The target is a bacterial STAS domain-containing protein, possibly a single domain of a longer chain. Its site combines helices and loops, with nonpolar side chains lying among charged ones.

Target sequence: MLKITTHADLERVTLELEGRVTGPWVEELKACWQRAASGNQQVGVILKEVTFVDEAGRKLLADMYRQRVTLAGAGCMTKAIIEEIIRGENLWRHISKK

The starting design is a helical minibinder of 87 residues: SLEEEVEEVLEEMSDEELRQFASVLFLLLGDPERVDELEEMSTEDLVDLAMELVRRFRAMDPERAREFLRDFIAESRYRQRERRRRQ

Predicted complex (target, then binder):
């Protein structure tokens, strides 16, 4: 189960995540992101209490990062998840550099 | 030793906490697909697997492993002490 809490103002939309980013919850997160991105606000994601991210969840978070969504979290395990996503995207960018 | 400290922390964890830790280690080792293996495991098997994954991570990236594991130990000990104080 994944709990998604949305905080929005005129400049920013923040999605707070708690639980597991797996299965049908990946599609729910994608839908929340699409709604958040429909405006002109900056989008951010806070992995507040994320305990597990499956491959589809990681790919979605990586896609969001590529599209300038900020990713943040506290605690060593959440930071490790975020670092692996960022590392994978930076490595791809380096290899694809023209 | 670092591994003895990790094992001490793991032995006070719930199965859910152990699965969480092991799933993060699978991600760090590049094997995120193997997390399905965790659902069927006993507590003893979870601790044994987690320690194997710790050793693999240390062998793969010693500096990163030291930083991660020190932070993990410190954070886990704090949570465990807070649980004991509130009981």
């Amino acid at each position: 189960m994944l709990k998604i809490t949305t905080h929005a103002d005129l400049e920013r939309v923040t999605l707070e995540l708690e639980g597991r980013v797996t299965g049908p919850w990946v599609e729910e997160l994608k839908a929340c992101w699409q709604r958040a991105a429909s405006g002109n606000q900056q989008v951010g994601v806070i992995l507040k209490e994320v305990t597990f991210v499956d491959e589809a969840g990681r790919k979605l978070l990586a896609d969001m990062y590529r599209q300038r969504v900020t990713l943040a979290g506290a605690g060593c395990m959440t930071k490790a998840i975020i670092e692996e996503i960022i590392r994978g995207e930076n490595l791809w960018r380096h290899i694809s550099k023209k | 030793s670092l591994e003895e400290e990790v094992e001490e922390v793991l032995e006070e964890m719930s199965d859910e906490e152990l699965r969480q830790f092991a799933s993060v280690l699978f991600l760090l080792l590049g094997d995120p697909e193997r997390v399905d293996e965790l659902e069927e495991m006993s507590t003893e098997d979870l601790v044994d697997l987690a320690m194997e994954l710790v050793r693999r991570f240390r062998a793969m990236d010693p500096e990163r492993a030291r930083e991660f594991l020190r932070d993990f130990i410190a954070e886990s000990r704090y949570r465990q002490r807070e649980r004991r104080r509130r009981q």

On the target, the site includes loop residues R20, E49 to D54 and G75, and helical residues E55, R58 and much of the stretch from C76 to R87. The binder faces them with its second, third and fifth helices. All structures and binding outcomes here are computer predictions, not measurements. Each variant is made from the best design so far and compared with it.

## Variant 1: positions 28 and 35

Mutating L to F at position 28 and V to I at position 35 is computed to be favorable. The binder's F28, on helix 2, keeps the leucine's contacts with target A80 and E84, while I35, on helix 3, stays on target F52 and also reaches D54. Elsewhere, binder Q20 gains a hydrogen bond to the backbone of target V50, binder E39 a salt bridge with target R20, and binder F72 a contact with target M77. Larger nonpolar side chains may fill the interface better, though neither mutation can be credited alone. Both are carried forward.

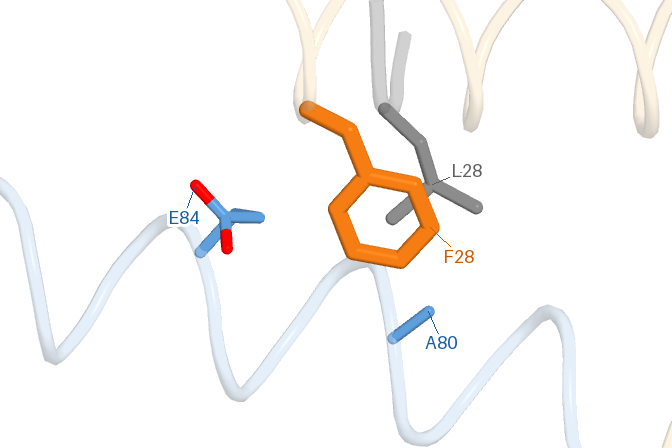
L to F at position 28 beside target A80 and E84, with the old side chain gray, the new one orange and target residues blue. These views use one predicted model apiece and draw its polar contacts as dashes; the text goes by what most predictions agree on, which may be fewer bonds.

## Variant 2: position 75

With E to I at position 75, predicted affinity is lower. On binder helix 5, the glutamate lies against target G75 and C76 and hydrogen-bonds to the C76 backbone. Isoleucine still touches C76, but its side chain cannot make that bond, which probably explains the loss.

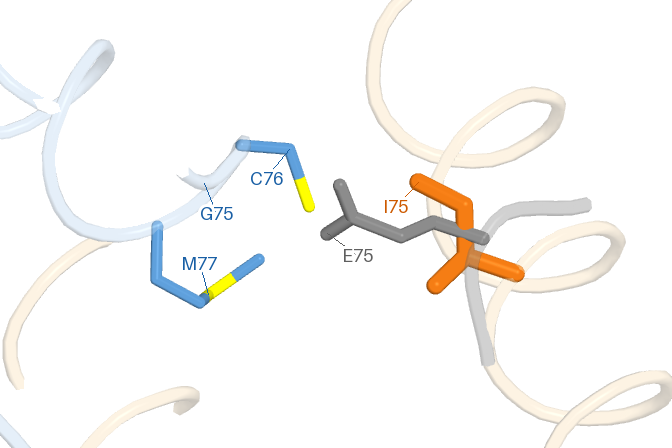
E to I at position 75, with target G75, C76 and M77.

## Variant 3: position 21

F to N at position 21 is predicted to be very harmful. The binder's F21, on helix 2, rests on target M77, a good nonpolar partner for an aromatic ring. With the small, polar asparagine, no reliable bound arrangement is found, suggesting that the ring matters greatly.

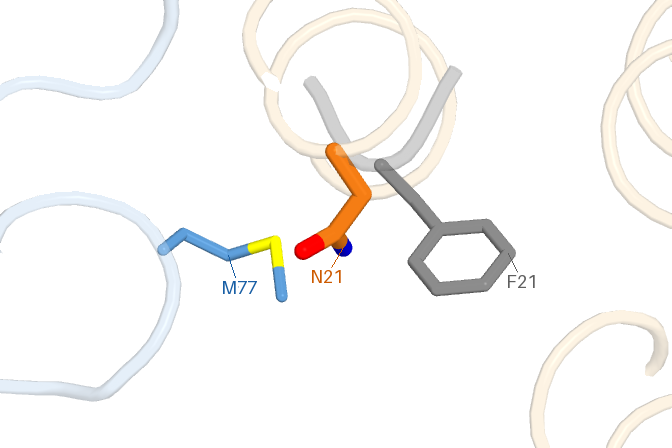
F to N at position 21, overlaid on the earlier pose, near target M77.

## Variant 4: positions 20 and 33

A variant with Q to W at position 20 and E to G at position 33 underperforms in silico. On binder helix 2, tryptophan keeps target T51 and M77 and adds F52, V53, T78 and I81, but gives up the hydrogen bond to V50. Glycine removes a faint contact with target E55 and may loosen binder helix 3. Either mutation could be responsible, and the wider contact does not rescue the pair.

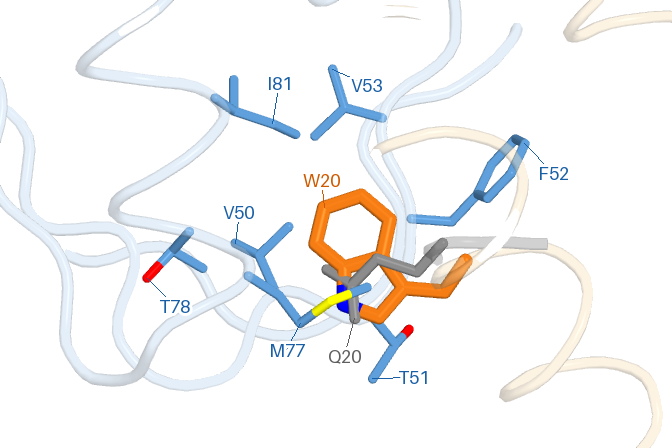
Q to W at position 20, among target V50 to V53, M77, T78 and I81.

## Variant 5: position 21

Changing F to K at position 21 gives much lower predicted affinity. The binder can no longer be placed on the target with confidence. Lysine has a long hydrocarbon stem, but its charged tip is probably a poor substitute for a ring against target M77.

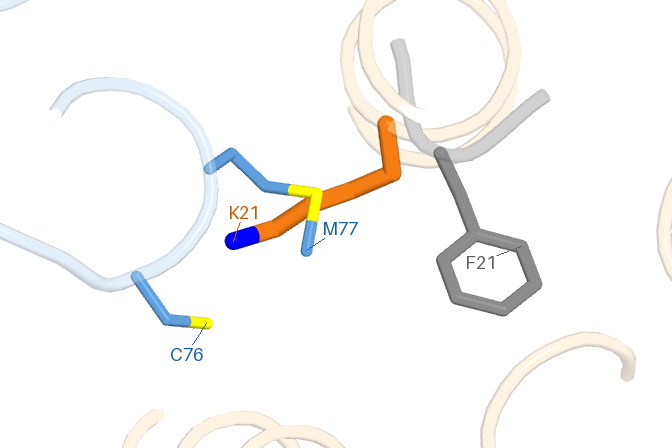
F to K at position 21, overlaid on the earlier pose, near target C76 and M77.

## Variant 6: position 27

L to F at position 27 is computed to be strongly unfavorable. The leucine, on binder helix 2, fits against target R58, I81 and E84, whereas phenylalanine retains only R58. The rigid ring seems unable to settle into the same space, so added bulk yields less contact.

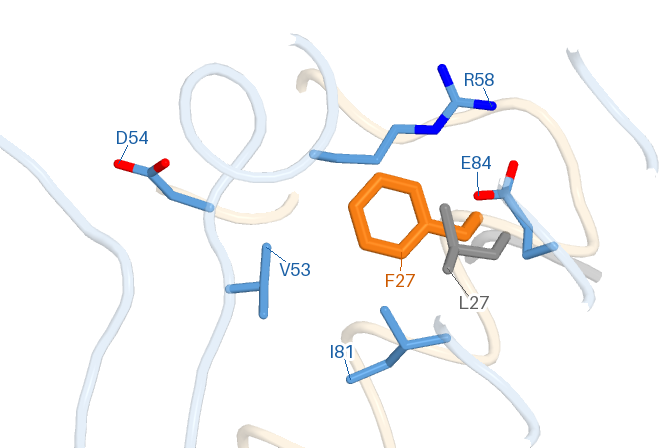
L to F at position 27, with target V53, D54, R58, I81 and E84.

## Variant 7: position 71

After D to G at position 71, the design is predicted to bind more weakly. The aspartate only grazes target C76, and glycine makes no lasting contact. So small a change in contact explains little, although glycine may destabilize binder helix 5.

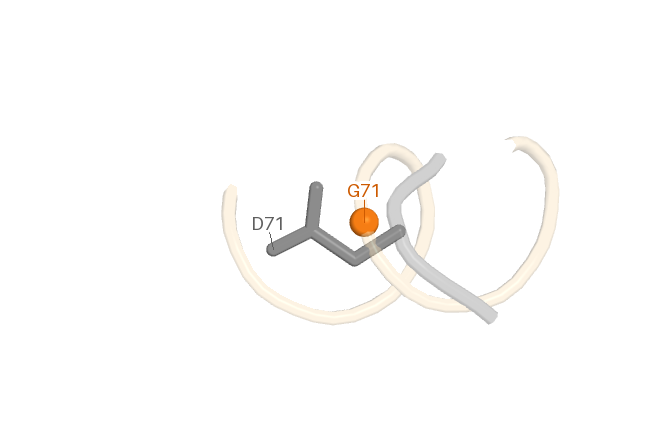
D to G at position 71, with no target residue close enough to draw.

## Variant 8: positions 28 and 75

Combining F to W at position 28 with E to N at position 75 is predicted to be very harmful. No dependable pose emerges. Tryptophan may be too large to lie on target A80 and E84, and asparagine may be too short to reach the backbone of target C76, but the effects cannot be separated.

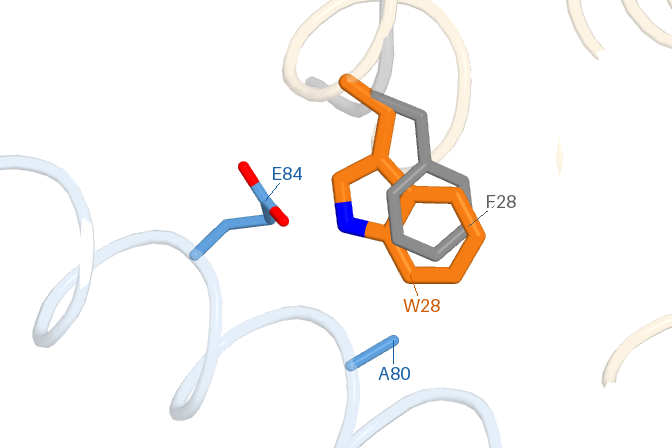
F to W at position 28, overlaid on the earlier pose, beside target A80 and E84.

## Variant 9: positions 27 and 36

The pairing of L to V at position 27 and D to S at position 36 underperforms badly in silico. Valine keeps target R58 and E84 but, like phenylalanine before it, loses I81. On binder helix 3, serine removes a likely repulsion from target D54, along with a hydrogen bond to the backbone of target E55. The repeated loss of I81 is suggestive, though either mutation may contribute.

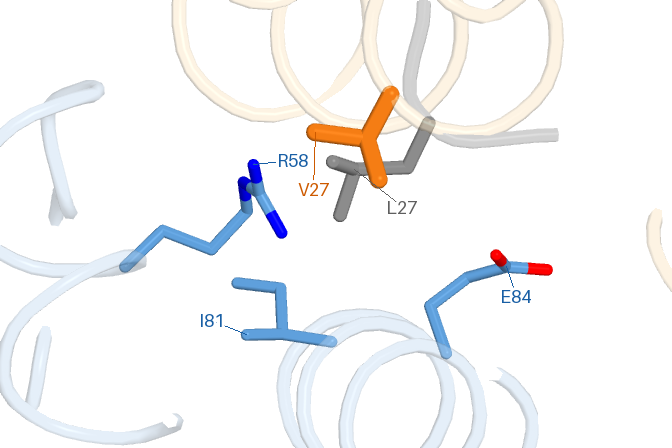
L to V at position 27, with target R58, I81 and E84.

## Variant 10: position 21

With F to Q at position 21, the design is predicted to bind far more weakly. Its placement on the target is again uncertain. Asparagine, lysine and glutamine differ in length and charge yet fare alike, which points to a need for nonpolar surface against target M77.

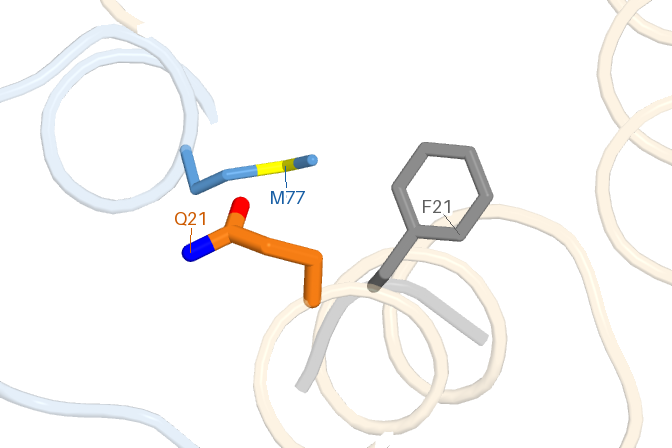
F to Q at position 21, near target M77.

## Variant 11: position 20

Q to M at position 20 is predicted to be helpful. Methionine forgoes the hydrogen bond to target V50, keeps T51 and M77, and adds F52 and I81. Its flexible, nonpolar chain appears to suit the space between the target's loop and helix. Binder S23 also gains contact with target F52, and binder R79 forms a salt bridge with target E49. The mutation is carried forward.

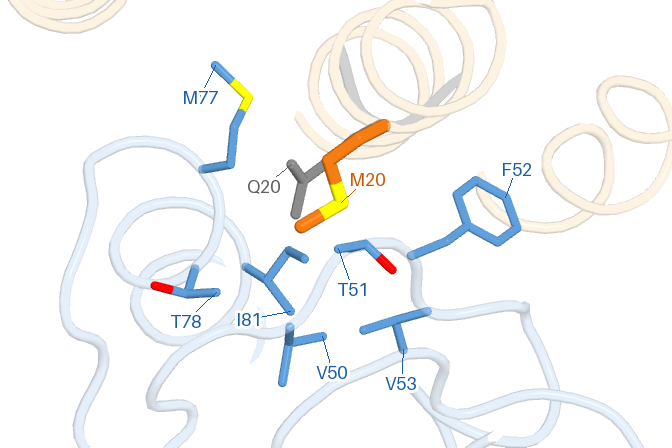
Q to M at position 20, among target V50 to V53, M77, T78 and I81.

## Variant 12: position 26

F to Y at position 26 is predicted to be harmless, with essentially unchanged affinity. Neither ring makes sustained contact with the target. The salt bridge from binder R79 to target E49 disappears, so it probably contributes little. The best design so far keeps its phenylalanine.

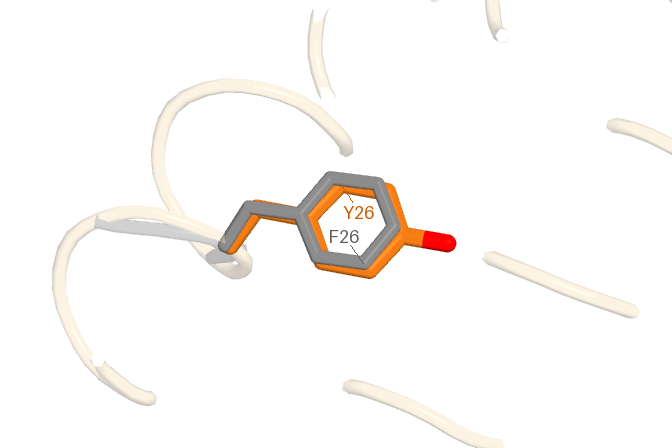
F to Y at position 26, with no target residue within drawing range.

## Variant 13: position 20

Predicted affinity is lower with M to L at position 20. Leucine holds target T51 and M77 but loses F52 and I81. The salt bridge from binder E16 to target R20 also goes, as does the hydrogen bond from binder D36 to target E55. Nonpolar character alone seems insufficient, since the branched leucine lacks methionine's reach.

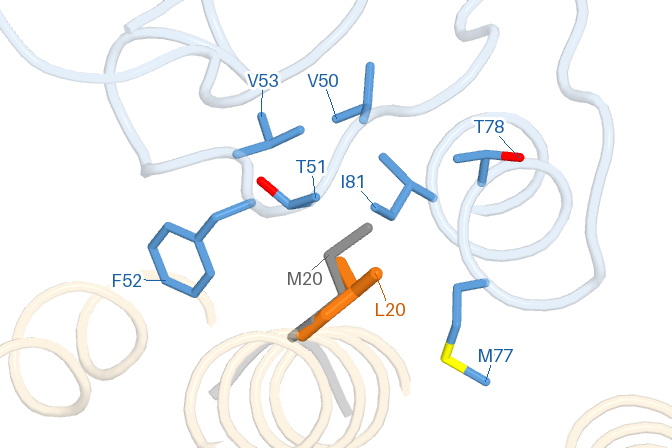
M to L at position 20, among target V50 to V53, M77, T78 and I81.

## Variant 14: position 16

E to K at position 16 is computed to be unfavorable. The glutamate, on binder helix 2, pairs with target R20 and leans on T51. Lysine cannot form that salt bridge and only brushes T51, so the charge reversal is the likely cause. Binder D36 and R79 also lose their links to target E55 and E49, respectively.

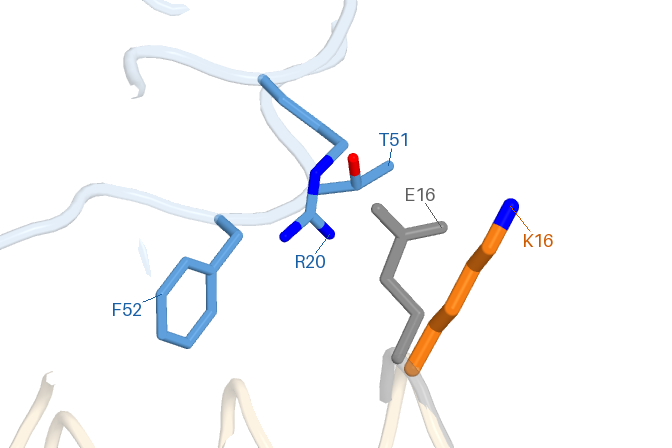
E to K at position 16, with target R20, T51 and F52.

## Variant 15: position 47

The design with V to F at position 47 outperforms the best design so far in silico. This position is on binder helix 4, and neither residue has a steady contact with the target, so the contacts do not explain the gain. An effect on the binder's own packing is possible. The mutation is carried forward.

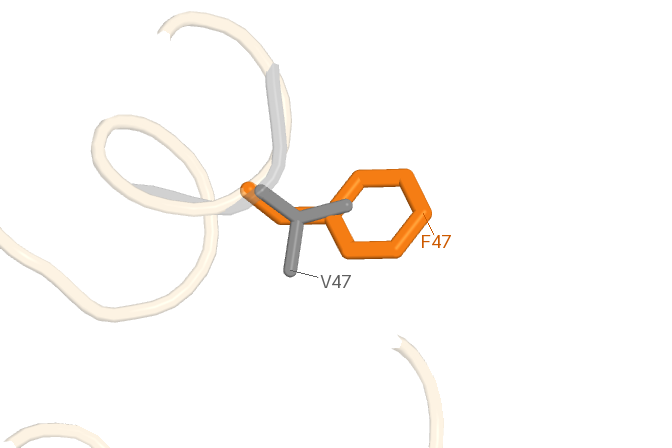
V to F at position 47, with no target residue near enough to show.

## Variant 16: positions 16 and 20

Together, E to I at position 16 and M to I at position 20 give much lower predicted affinity. The complex has no trustworthy pose. One mutation removes a charge partner for target R20, and the other shortens the side chain that reaches target F52 and I81. Both plausibly cost something, in unknown proportions.

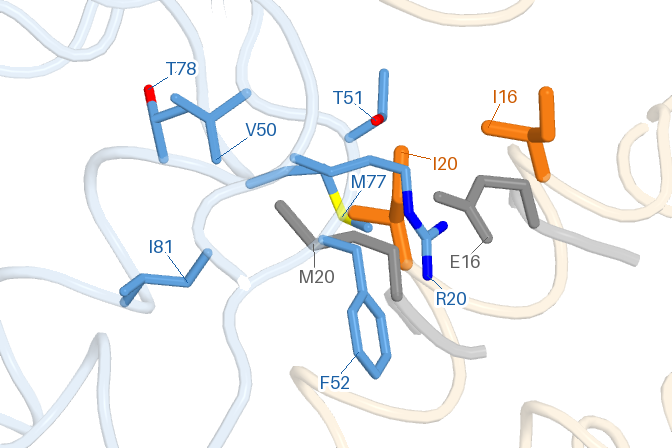
M to I at position 20 and E to I at position 16, with target R20, V50 to F52, M77, T78 and I81.

## Variant 17: position 39

E to Y at position 39 underperforms in silico. On binder helix 3, a salt bridge with target R20 is traded for packing against target F52, and binder I35 loses contact with target D54. The aromatic contact apparently does not repay those losses, which again suggests that an acid suits R20.

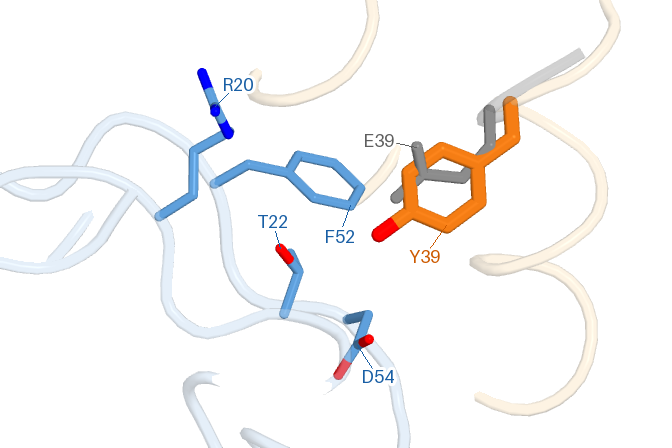
E to Y at position 39, with target R20, T22, F52 and D54.

## Variant 18: positions 32 and 72

Mutating P to V at position 32 and F to Y at position 72 is computed to be strongly unfavorable. The proline, on binder helix 3, sits against target R58, while valine merely skims E55. On helix 5, tyrosine keeps phenylalanine's contacts with target C76 and M77. The visible loss is at position 32, but a cost from the added hydroxyl cannot be excluded.

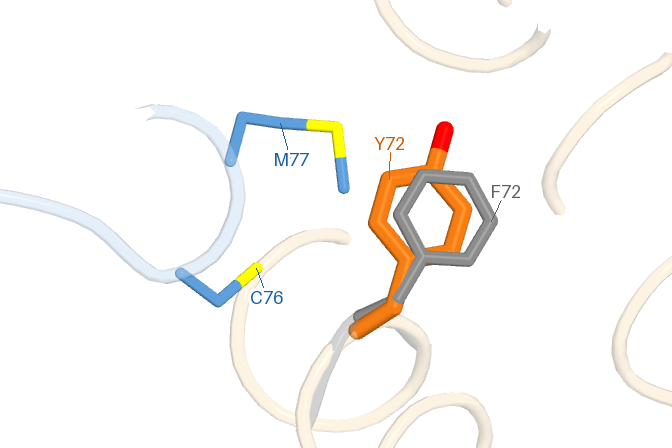
F to Y at position 72, beside target C76 and M77.

## Variant 19: positions 20 and 75

With M to Y at position 20 and E to I at position 75, the design is predicted to bind far more weakly. No convincing complex is modelled. Isoleucine was already unfavorable alone in an earlier design, and tyrosine may fit poorly between target F52 and M77, though its effect is not isolated.

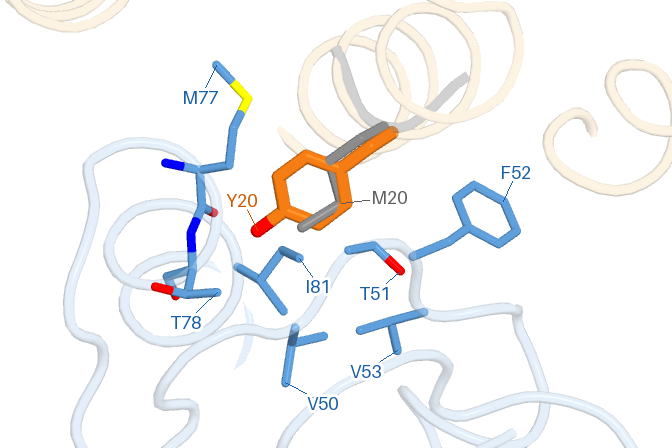
M to Y at position 20, overlaid on the earlier pose, among target V50 to V53, M77, T78 and I81.

## What the target favors

The best design overall is variant 15, which differs from the start by M20, F28, I35 and F47. Its predicted affinity is much higher, and its interface is modelled with confidence.

Final sequence: SLEEEVEEVLEEMSDEELRMFASVLFLFLGDPERIDELEEMSTEDLFDLAMELVRRFRAMDPERAREFLRDFIAESRYRQRERRRRQ

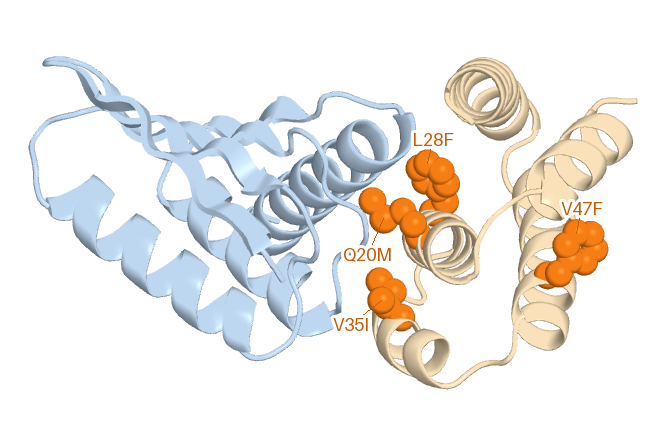
The final complex, with the target pale blue, the binder pale orange and side chains that differ from the start as orange spheres.

The predictions favor closely fitted nonpolar side chains around target M77 and I81. On the binder, that means methionine at position 20, spanning across to target F52, phenylalanine at 21 on target M77, and leucine at 27 reaching target I81. Binder V24, F68 and F72 complete this surface, although V24 and F68 are never varied. Binder F28 and I35 are favored as a pair, and F47 helps for reasons the contacts do not reveal.

Around this patch, the predictions favor acids at binder positions 16 and 39 for target R20, and glutamate at 75 for the backbone of target C76. The case for keeping binder P32 and D36 rests on double mutations, and binder R64, which pairs with target E83 and E84, is untested.

The predictions argue against polar residues at binder position 21, a ring at 27, a branched chain at 20, glycine at 71, and trading the salt bridges to target R20 or the hydrogen bond to target C76 for nonpolar contact.